Q: The target is a bacterial peptidase S24, with this sequence: MSISVLPRRRPLITDGSIASIHGLEIGAERSLPIFSMGVSAGFPSPAEDHLEGRLDLNEHLIPRPTSTFFVRAAGDSMIQAGIFDGDLLVVDRSIEQRKGRIVIASLHGEFTLKRLWQDGGQIELRPENENYESIKVTVDDAFAVWGVVTYVIHKL

The starting minibinder is: LSLEDIVRIYNFGMNKAIDSGTTDALEKLRIFLRESVKEFRKVGVEPSEAQLKRGFLGFAQKFPSEEVFQEVLEHFEEIREEVKEELDQ

Here is the predicted structure of the unmutated complex.
Amino acid sequence: MSISVLPRRRPLITDGSIASIHGLEIGAERSLPIFSMGVSAGFPSPAEDHLEGRLDLNEHLIPRPTSTFFVRAAGDSMIQAGIFDGDLLVVDRSIEQRKGRIVIASLHGEFTLKRLWQDGGQIELRPENENYESIKVTVDDAFAVWGVVTYVIHKL
Amino acid sequence: LSLEDIVRIYNFGMNKAIDSGTTDALEKLRIFLRESVKEFRKVGVEPSEAQLKRGFLGFAQKFPSEEVFQEVLEHFEEIREEVKEELDQ
């Protein structure tokens, strides 16, 4: 027996730490210059003299495209980890969640962005802001880790 | 087997279901169950229906609607038994 329904966009249910979730769209490759020059005050030099090579940001940031998705962070619960409202997060489903990783998780049907802590067979979801409380996860909770955050992209 | 190991196994199972590319919600459940039970058995554990269902509940938002997800859950034990028989062979 199969259940087949037309795809529909499901409303994002979150605790306020996530604004949106995006899939990867593969575009044209782009290689960009990388500079390795240390600061040499008083001696302006052409940037091209110090190129170490070229960088494709998709290749650099997304080593496993089929397991990668993106999350727009919201609010301030993770500011002590350097994640601010509106930041773009690169998330990889294939990375094993381990103690200390920042994760996108679902708890009781709500998406949340937290640091994963694991101690003595217990799991705790920790905000990176003293004004928020940690959440202890038990075997009775409807809990899943959806992916591990590998990069934060903060627009200045 | 720690809670963190159990959660890792569920994540592995759901990633296999997603990576299959299926749009069939019952097939997604079937793949999740097959791959998760296989991983539990590799470490000598036979997971209960309740344990597997609790893990699956964490992925409700991987389905198009709550209605679809609840409909899949109504077939959970049937599909779990089919998978178990498949793997026991």

A: Every structure and binding outcome discussed here is a computational prediction, not a measurement.

Q: In the first trial, does V72A in the binder's helix 4 raise, lower or preserve binding?

A: It is predicted to lower it. V72 only grazes the target's I3, and with alanine there is no reliable model of the complex. So small a contact hardly explains that; valine's extra bulk may support the binder's own fold.

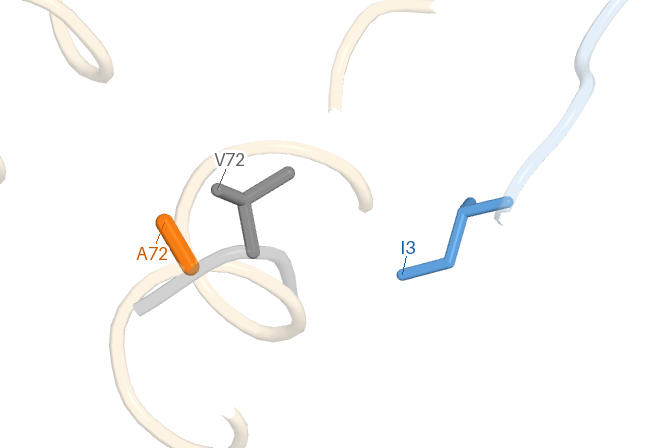
V72A near the target's I3, laid onto the earlier design's pose, with the old side chain gray, the new one orange and target residues blue. The close-ups each come from a single predicted structure, whose polar contacts are dashed; the text goes by what most predictions agree on, which may be fewer bonds.

Q: Should I expect H75M, in the same helix, to leave binding intact or change it?

A: Expect a change for the worse. H75 rests against the target's M1, while the methionine variant has no dependable pose. A flexible chain may be a poor substitute for the flat, polar ring. The starting design remains the current lead.

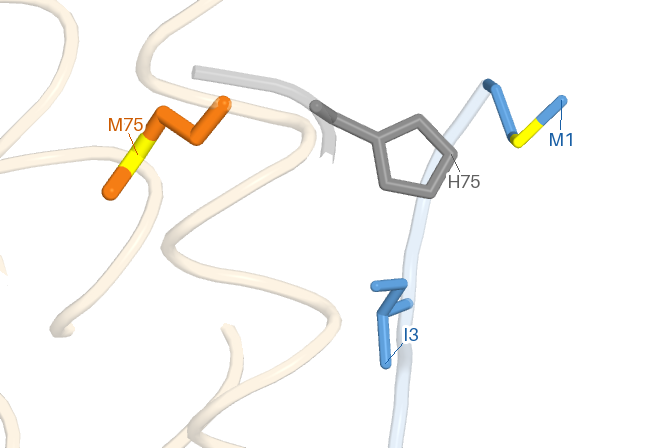
H75M near the target's M1 and I3, laid onto the earlier design's pose.

Q: If E4W goes into helix 1, is the complex more or less stable?

A: More stable, by prediction. E4 lies against the target's Q118 and I123. Tryptophan keeps those contacts, extends to Q97, R98, K99 and L116, and hydrogen-bonds to Q97 through its backbone, although the binder's N15 stops packing on the target's R93. The broad ring probably covers nonpolar surface between the target's loop and strands that glutamate leaves open. E4W is carried into the current lead.

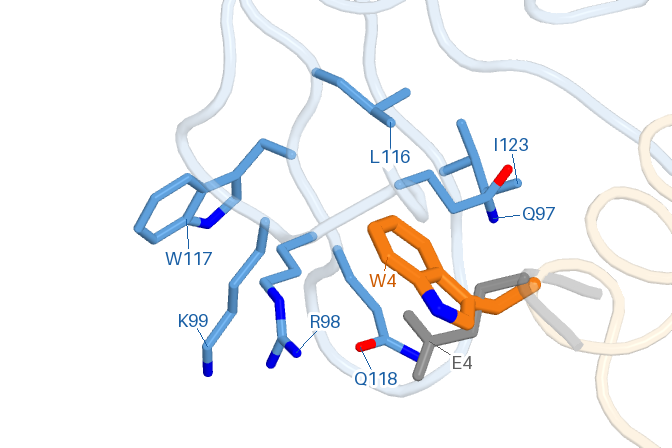
E4W among the target's Q97, R98, K99, L116, Q118 and I123.

Q: What's D24V, in the loop before helix 2, likely to do to binding?

A: Likely diminish it, and severely. D24 packs against and hydrogen-bonds to the target's S2, and also bonds to the backbone of I3. With valine, no convincing pose emerges. Its branched, nonpolar side chain cannot form hydrogen bonds and may not suit the loop's shape.

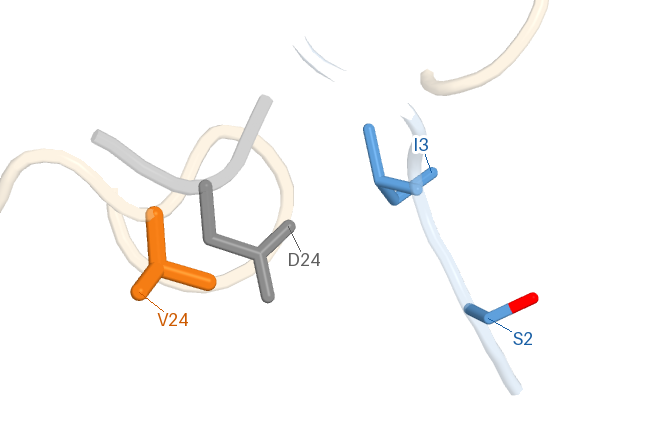
D24V beside the target's S2 and I3.

Q: Compared with the current lead, does the D24E version bind better?

A: No, predicted binding declines sharply. Glutamate keeps the charge, yet the contacts with the target's S2 and I3 give way to an uncertain pose. Charge alone is apparently not enough, and the extra length may matter.

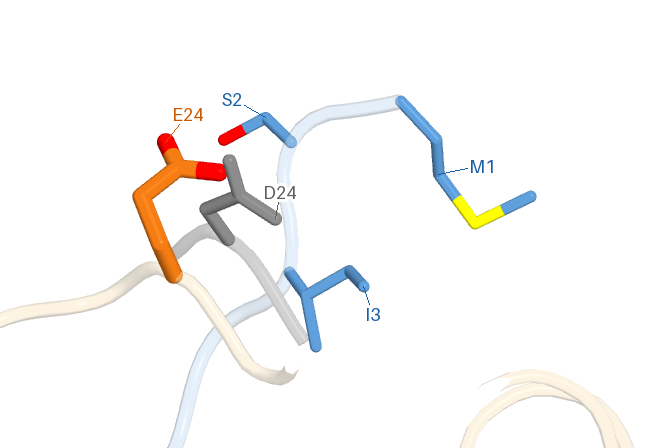
D24E beside the target's M1, S2 and I3.

Q: Assess whether N15R in helix 1 damages binding.

A: It does; modelled binding suffers. N15 hydrogen-bonds to the side chain and backbone of the target's R93, whereas arginine lies against S94. The binder's I18 and D19 lose R93 too, and D24 loses its bond to I3. New contacts from the binder's N11 and R54 do not compensate. A long, positive side chain probably sits badly beside R93.

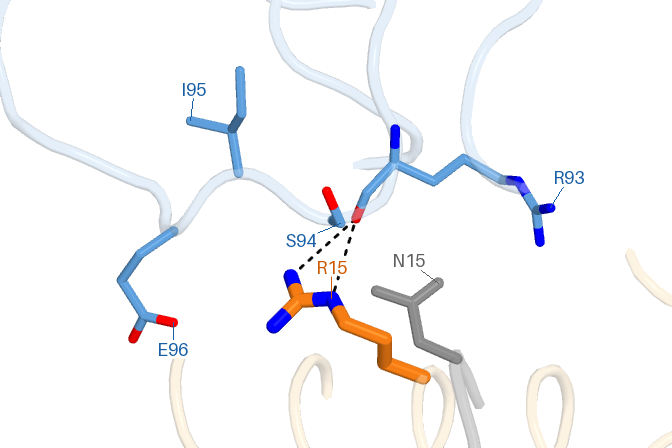
N15R near the target's R93 and S94.

Q: Does E71I in helix 4 raise, lower or preserve binding?

A: It preserves it in the prediction. E71 packs against the target's I3, and isoleucine makes no lasting contact, which suggests that this contact contributes little. The current lead keeps glutamate.

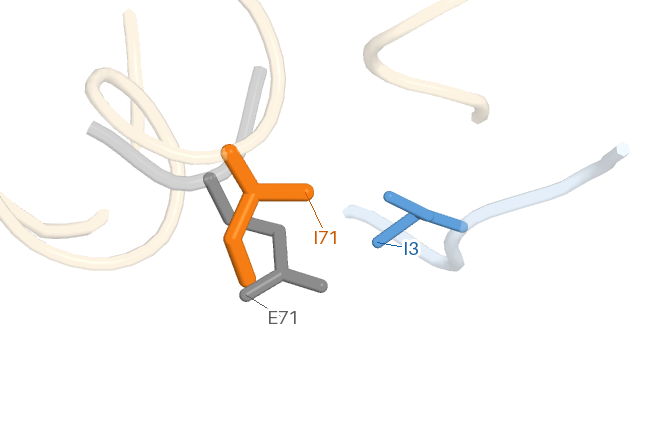
E71I near the target's I3.

Q: Should I expect A60Q in helix 3 to leave binding intact or change it?

A: Expect it to stay intact. Either residue hydrogen-bonds to the target's R10 through its own backbone, so the side chain seems to matter little. The binder's N11 gains contact with the target's V145, without a clear benefit, and the replacement is not kept.

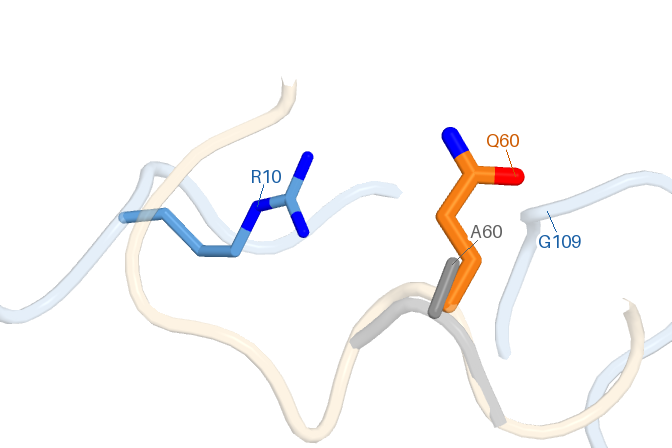
A60Q near the target's R10 and G109.

Q: With D24N in the binder, is the complex more or less stable?

A: About equally stable, as computed. Asparagine loses the contacts with the target's S2 and I3, and the binder's A25 and L26 also release parts of that N-terminal tail. Those contacts therefore look dispensable. Asparagine shares aspartate's size and shape, unlike valine and glutamate, so position 24 may mainly serve the loop's geometry. D24 stays.

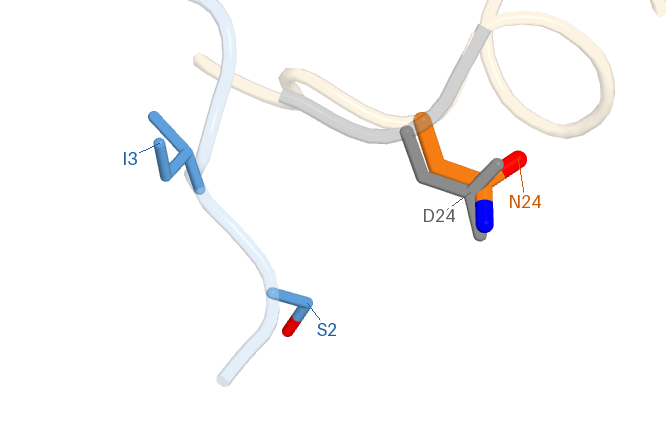
D24N beside the target's S2 and I3.

Q: What's I6M in helix 1 likely to do to binding?

A: Likely enhance it. I6 has no persistent contact, while methionine just reaches the target's V139. The binder's L57 now packs on the target's A142, and D24 and A25 loosen their hold on the tail. The direct contact is too slight to explain much, but the flexible chain may help helices 1 and 3 settle against this loop. I6M joins E4W in the current lead.

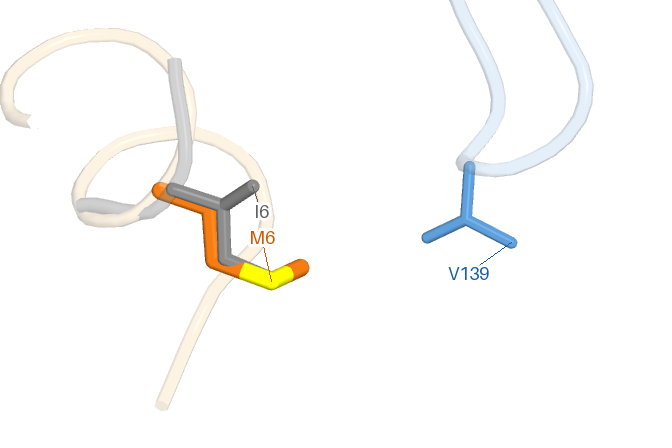
I6M near the target's V139.

Q: Does the Y10R version, changed in helix 1, bind better than the current lead?

A: No, predicted binding falls steeply. The binder's Y10 has no regular contact with the target, yet arginine leaves the complex without a trustworthy pose. Interface contacts do not explain this; the ring may be needed for packing within the binder.

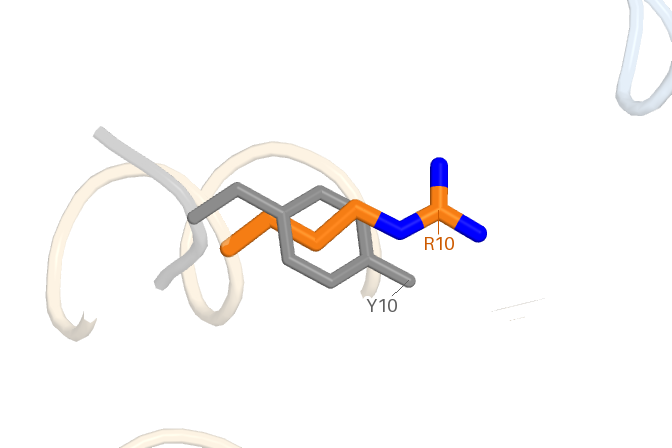
Y10R, with no target residue close enough to be drawn.

Q: Assess whether N15Y damages binding.

A: It does; computed binding suffers badly. Tyrosine packs on the target's R93 and S94 and hydrogen-bonds to R64, but lacks asparagine's bonds to R93. The binder's I18 packing and D19 salt bridge with R93 vanish again, and gains at its N11 and R54 do not offset that. Both larger replacements disturb the same network, suggesting that it needs a compact polar residue.

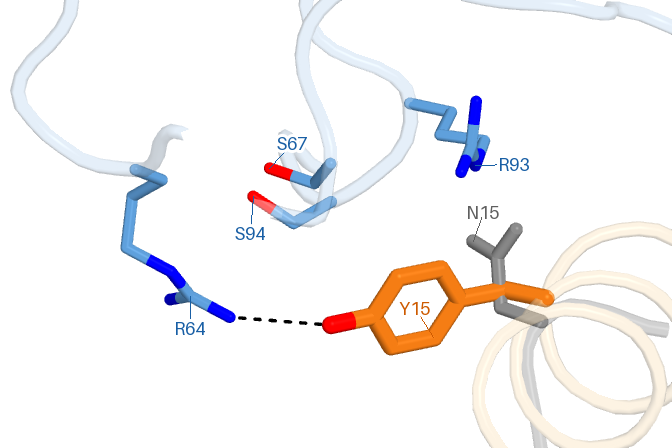
N15Y near the target's R64, R93 and S94.

Q: Does T23G, in the loop before helix 2, raise, lower or preserve binding?

A: It is predicted to preserve it. Neither residue keeps in touch with the target. The binder's R54 loses a hydrogen bond to the backbone of the target's D140, at little apparent cost. The current lead is unchanged.

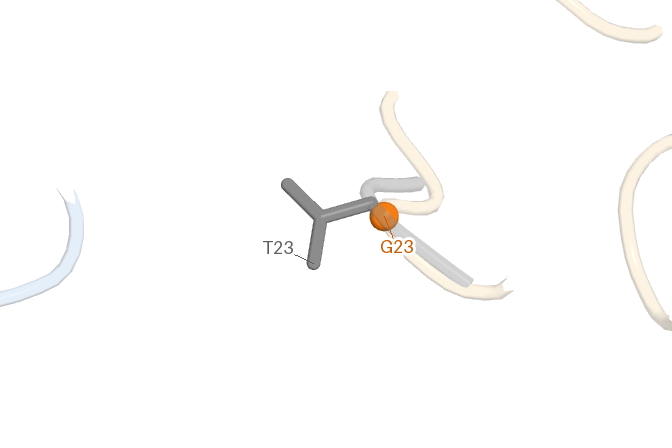
T23G, with no target residue near enough to be shown.

Q: Should I expect W4E to leave binding intact or change it?

A: Expect a large change for the worse. Tryptophan spans the target's Q97, R98, K99, L116, Q118 and I123, while glutamate retains only Q118. The binder's N11 gains a bond to Q97, but its K62 comes close to the like-charged target R93. This reversal supports the idea that the ring's broad coverage anchors helix 1.

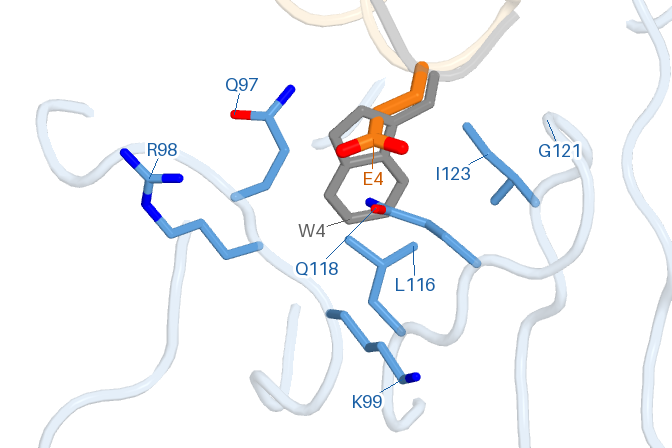
W4E among the target's Q97, R98, K99, L116, Q118 and I123.

Q: If M6F goes into the binder, is the complex more or less stable?

A: Less stable in the model. Phenylalanine loses the light touch on the target's V139, and the binder's L57 leaves A142. The binder's W4 backbone bond and R8 packing with the target's Q97 also go, while K62 again nears R93. Methionine outperforms both branched isoleucine and this rigid ring, so flexibility may count for more than bulk.

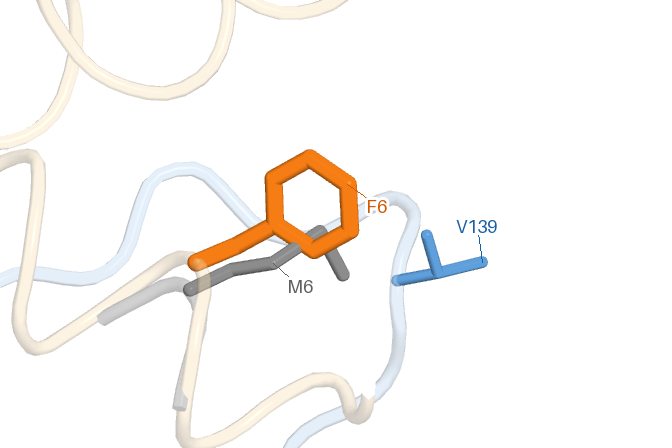
M6F near the target's V139.

Q: What's R8V in helix 1 likely to do to binding?

A: Likely diminish it greatly. R8 forms a salt bridge with the target's E96 and packs on Q97, and valine scarcely reaches either. The binder's W4 also loses its backbone bond to Q97, and renewed D24 contacts with the tail are no remedy. This loop appears to need arginine's length and positive charge. R8 stays.

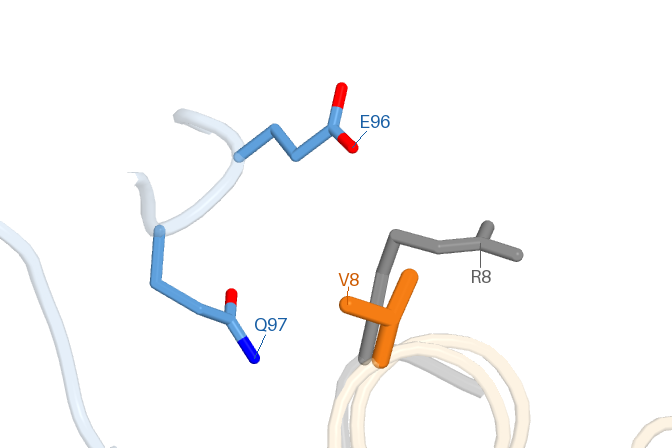
R8V beside the target's E96 and Q97.

Q: Compared with the current lead, does K62L in helix 3 bind better?

A: Yes, predicted binding improves. Both side chains pack on the target's W146. With leucine, the binder's N11 hydrogen-bonds to the backbone of the target's V145, and its Q61 packs on I13 and bonds to that residue's backbone. Leucine plausibly suits the aromatic surface better, and it removes a positive charge that approaches the target's R93 in some variants. K62L enters the current lead.

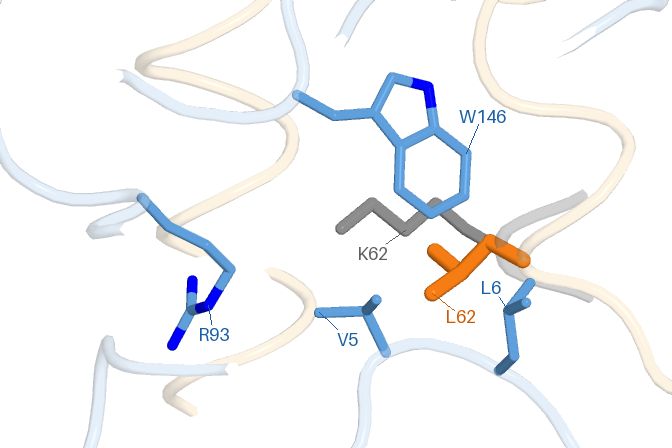
K62L near the target's V5, L6, R93 and W146.

Q: Assess whether A60K damages binding.

A: It doesn't; predicted binding holds steady. Lysine keeps the backbone hydrogen bond to the target's R10, as alanine and glutamine do, which fits a position that works through its main chain. A60 stays.

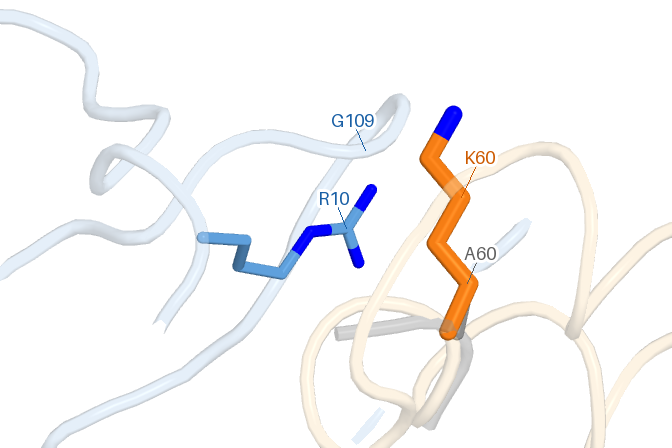
A60K near the target's R10 and G109.

Q: Which design is best overall?

A: The one carrying E4W/I6M/K62L, which has a confidently modelled interface and is predicted to bind far better than the start. Its sequence is: LSLWDMVRIYNFGMNKAIDSGTTDALEKLRIFLRESVKEFRKVGVEPSEAQLKRGFLGFAQLFPSEEVFQEVLEHFEEIREEVKEELDQ

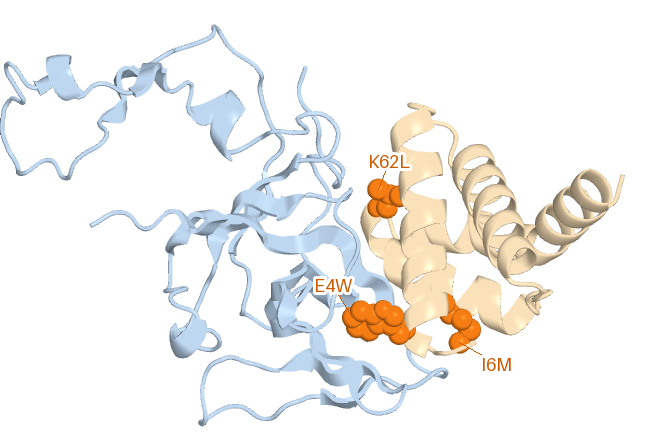
The whole final complex, with the target pale blue, the binder pale orange and side chains that differ from the start as orange spheres.

Q: What does this target want from a binder?

A: The predictions favor an interface carried mainly by helices 1 and 3. On helix 1, they favor a large aromatic at position 4, covering the target's Q97 to K99, L116, Q118 and I123, and a long positive residue at 8 for the target's E96. Compact, polar N15 works with I18 and acidic D19 around the target's R93, and flexible methionine does best of the residues tried at 6. The binder's L3 and V7 add nonpolar packing on the target's I123 and its surroundings, though neither is varied here.

On helix 3, leucine is favored over lysine at 62, joining F59 and Q61 against the target's W146. The target's R10 is held by the backbones of binder residues 60 and 63 and by a salt bridge from E66, also untested. Positions 23, 60 and 71 tolerate the replacements tried, and contacts with the target's first few residues seem expendable.

The predictions argue against glutamate at 4, phenylalanine at 6, valine at 8, bulky residues at 15, and departing from an aspartate-like shape at 24. They also favor keeping the binder's Y10, V72 and H75, whose replacements fare worse even though these residues lie outside the final interface.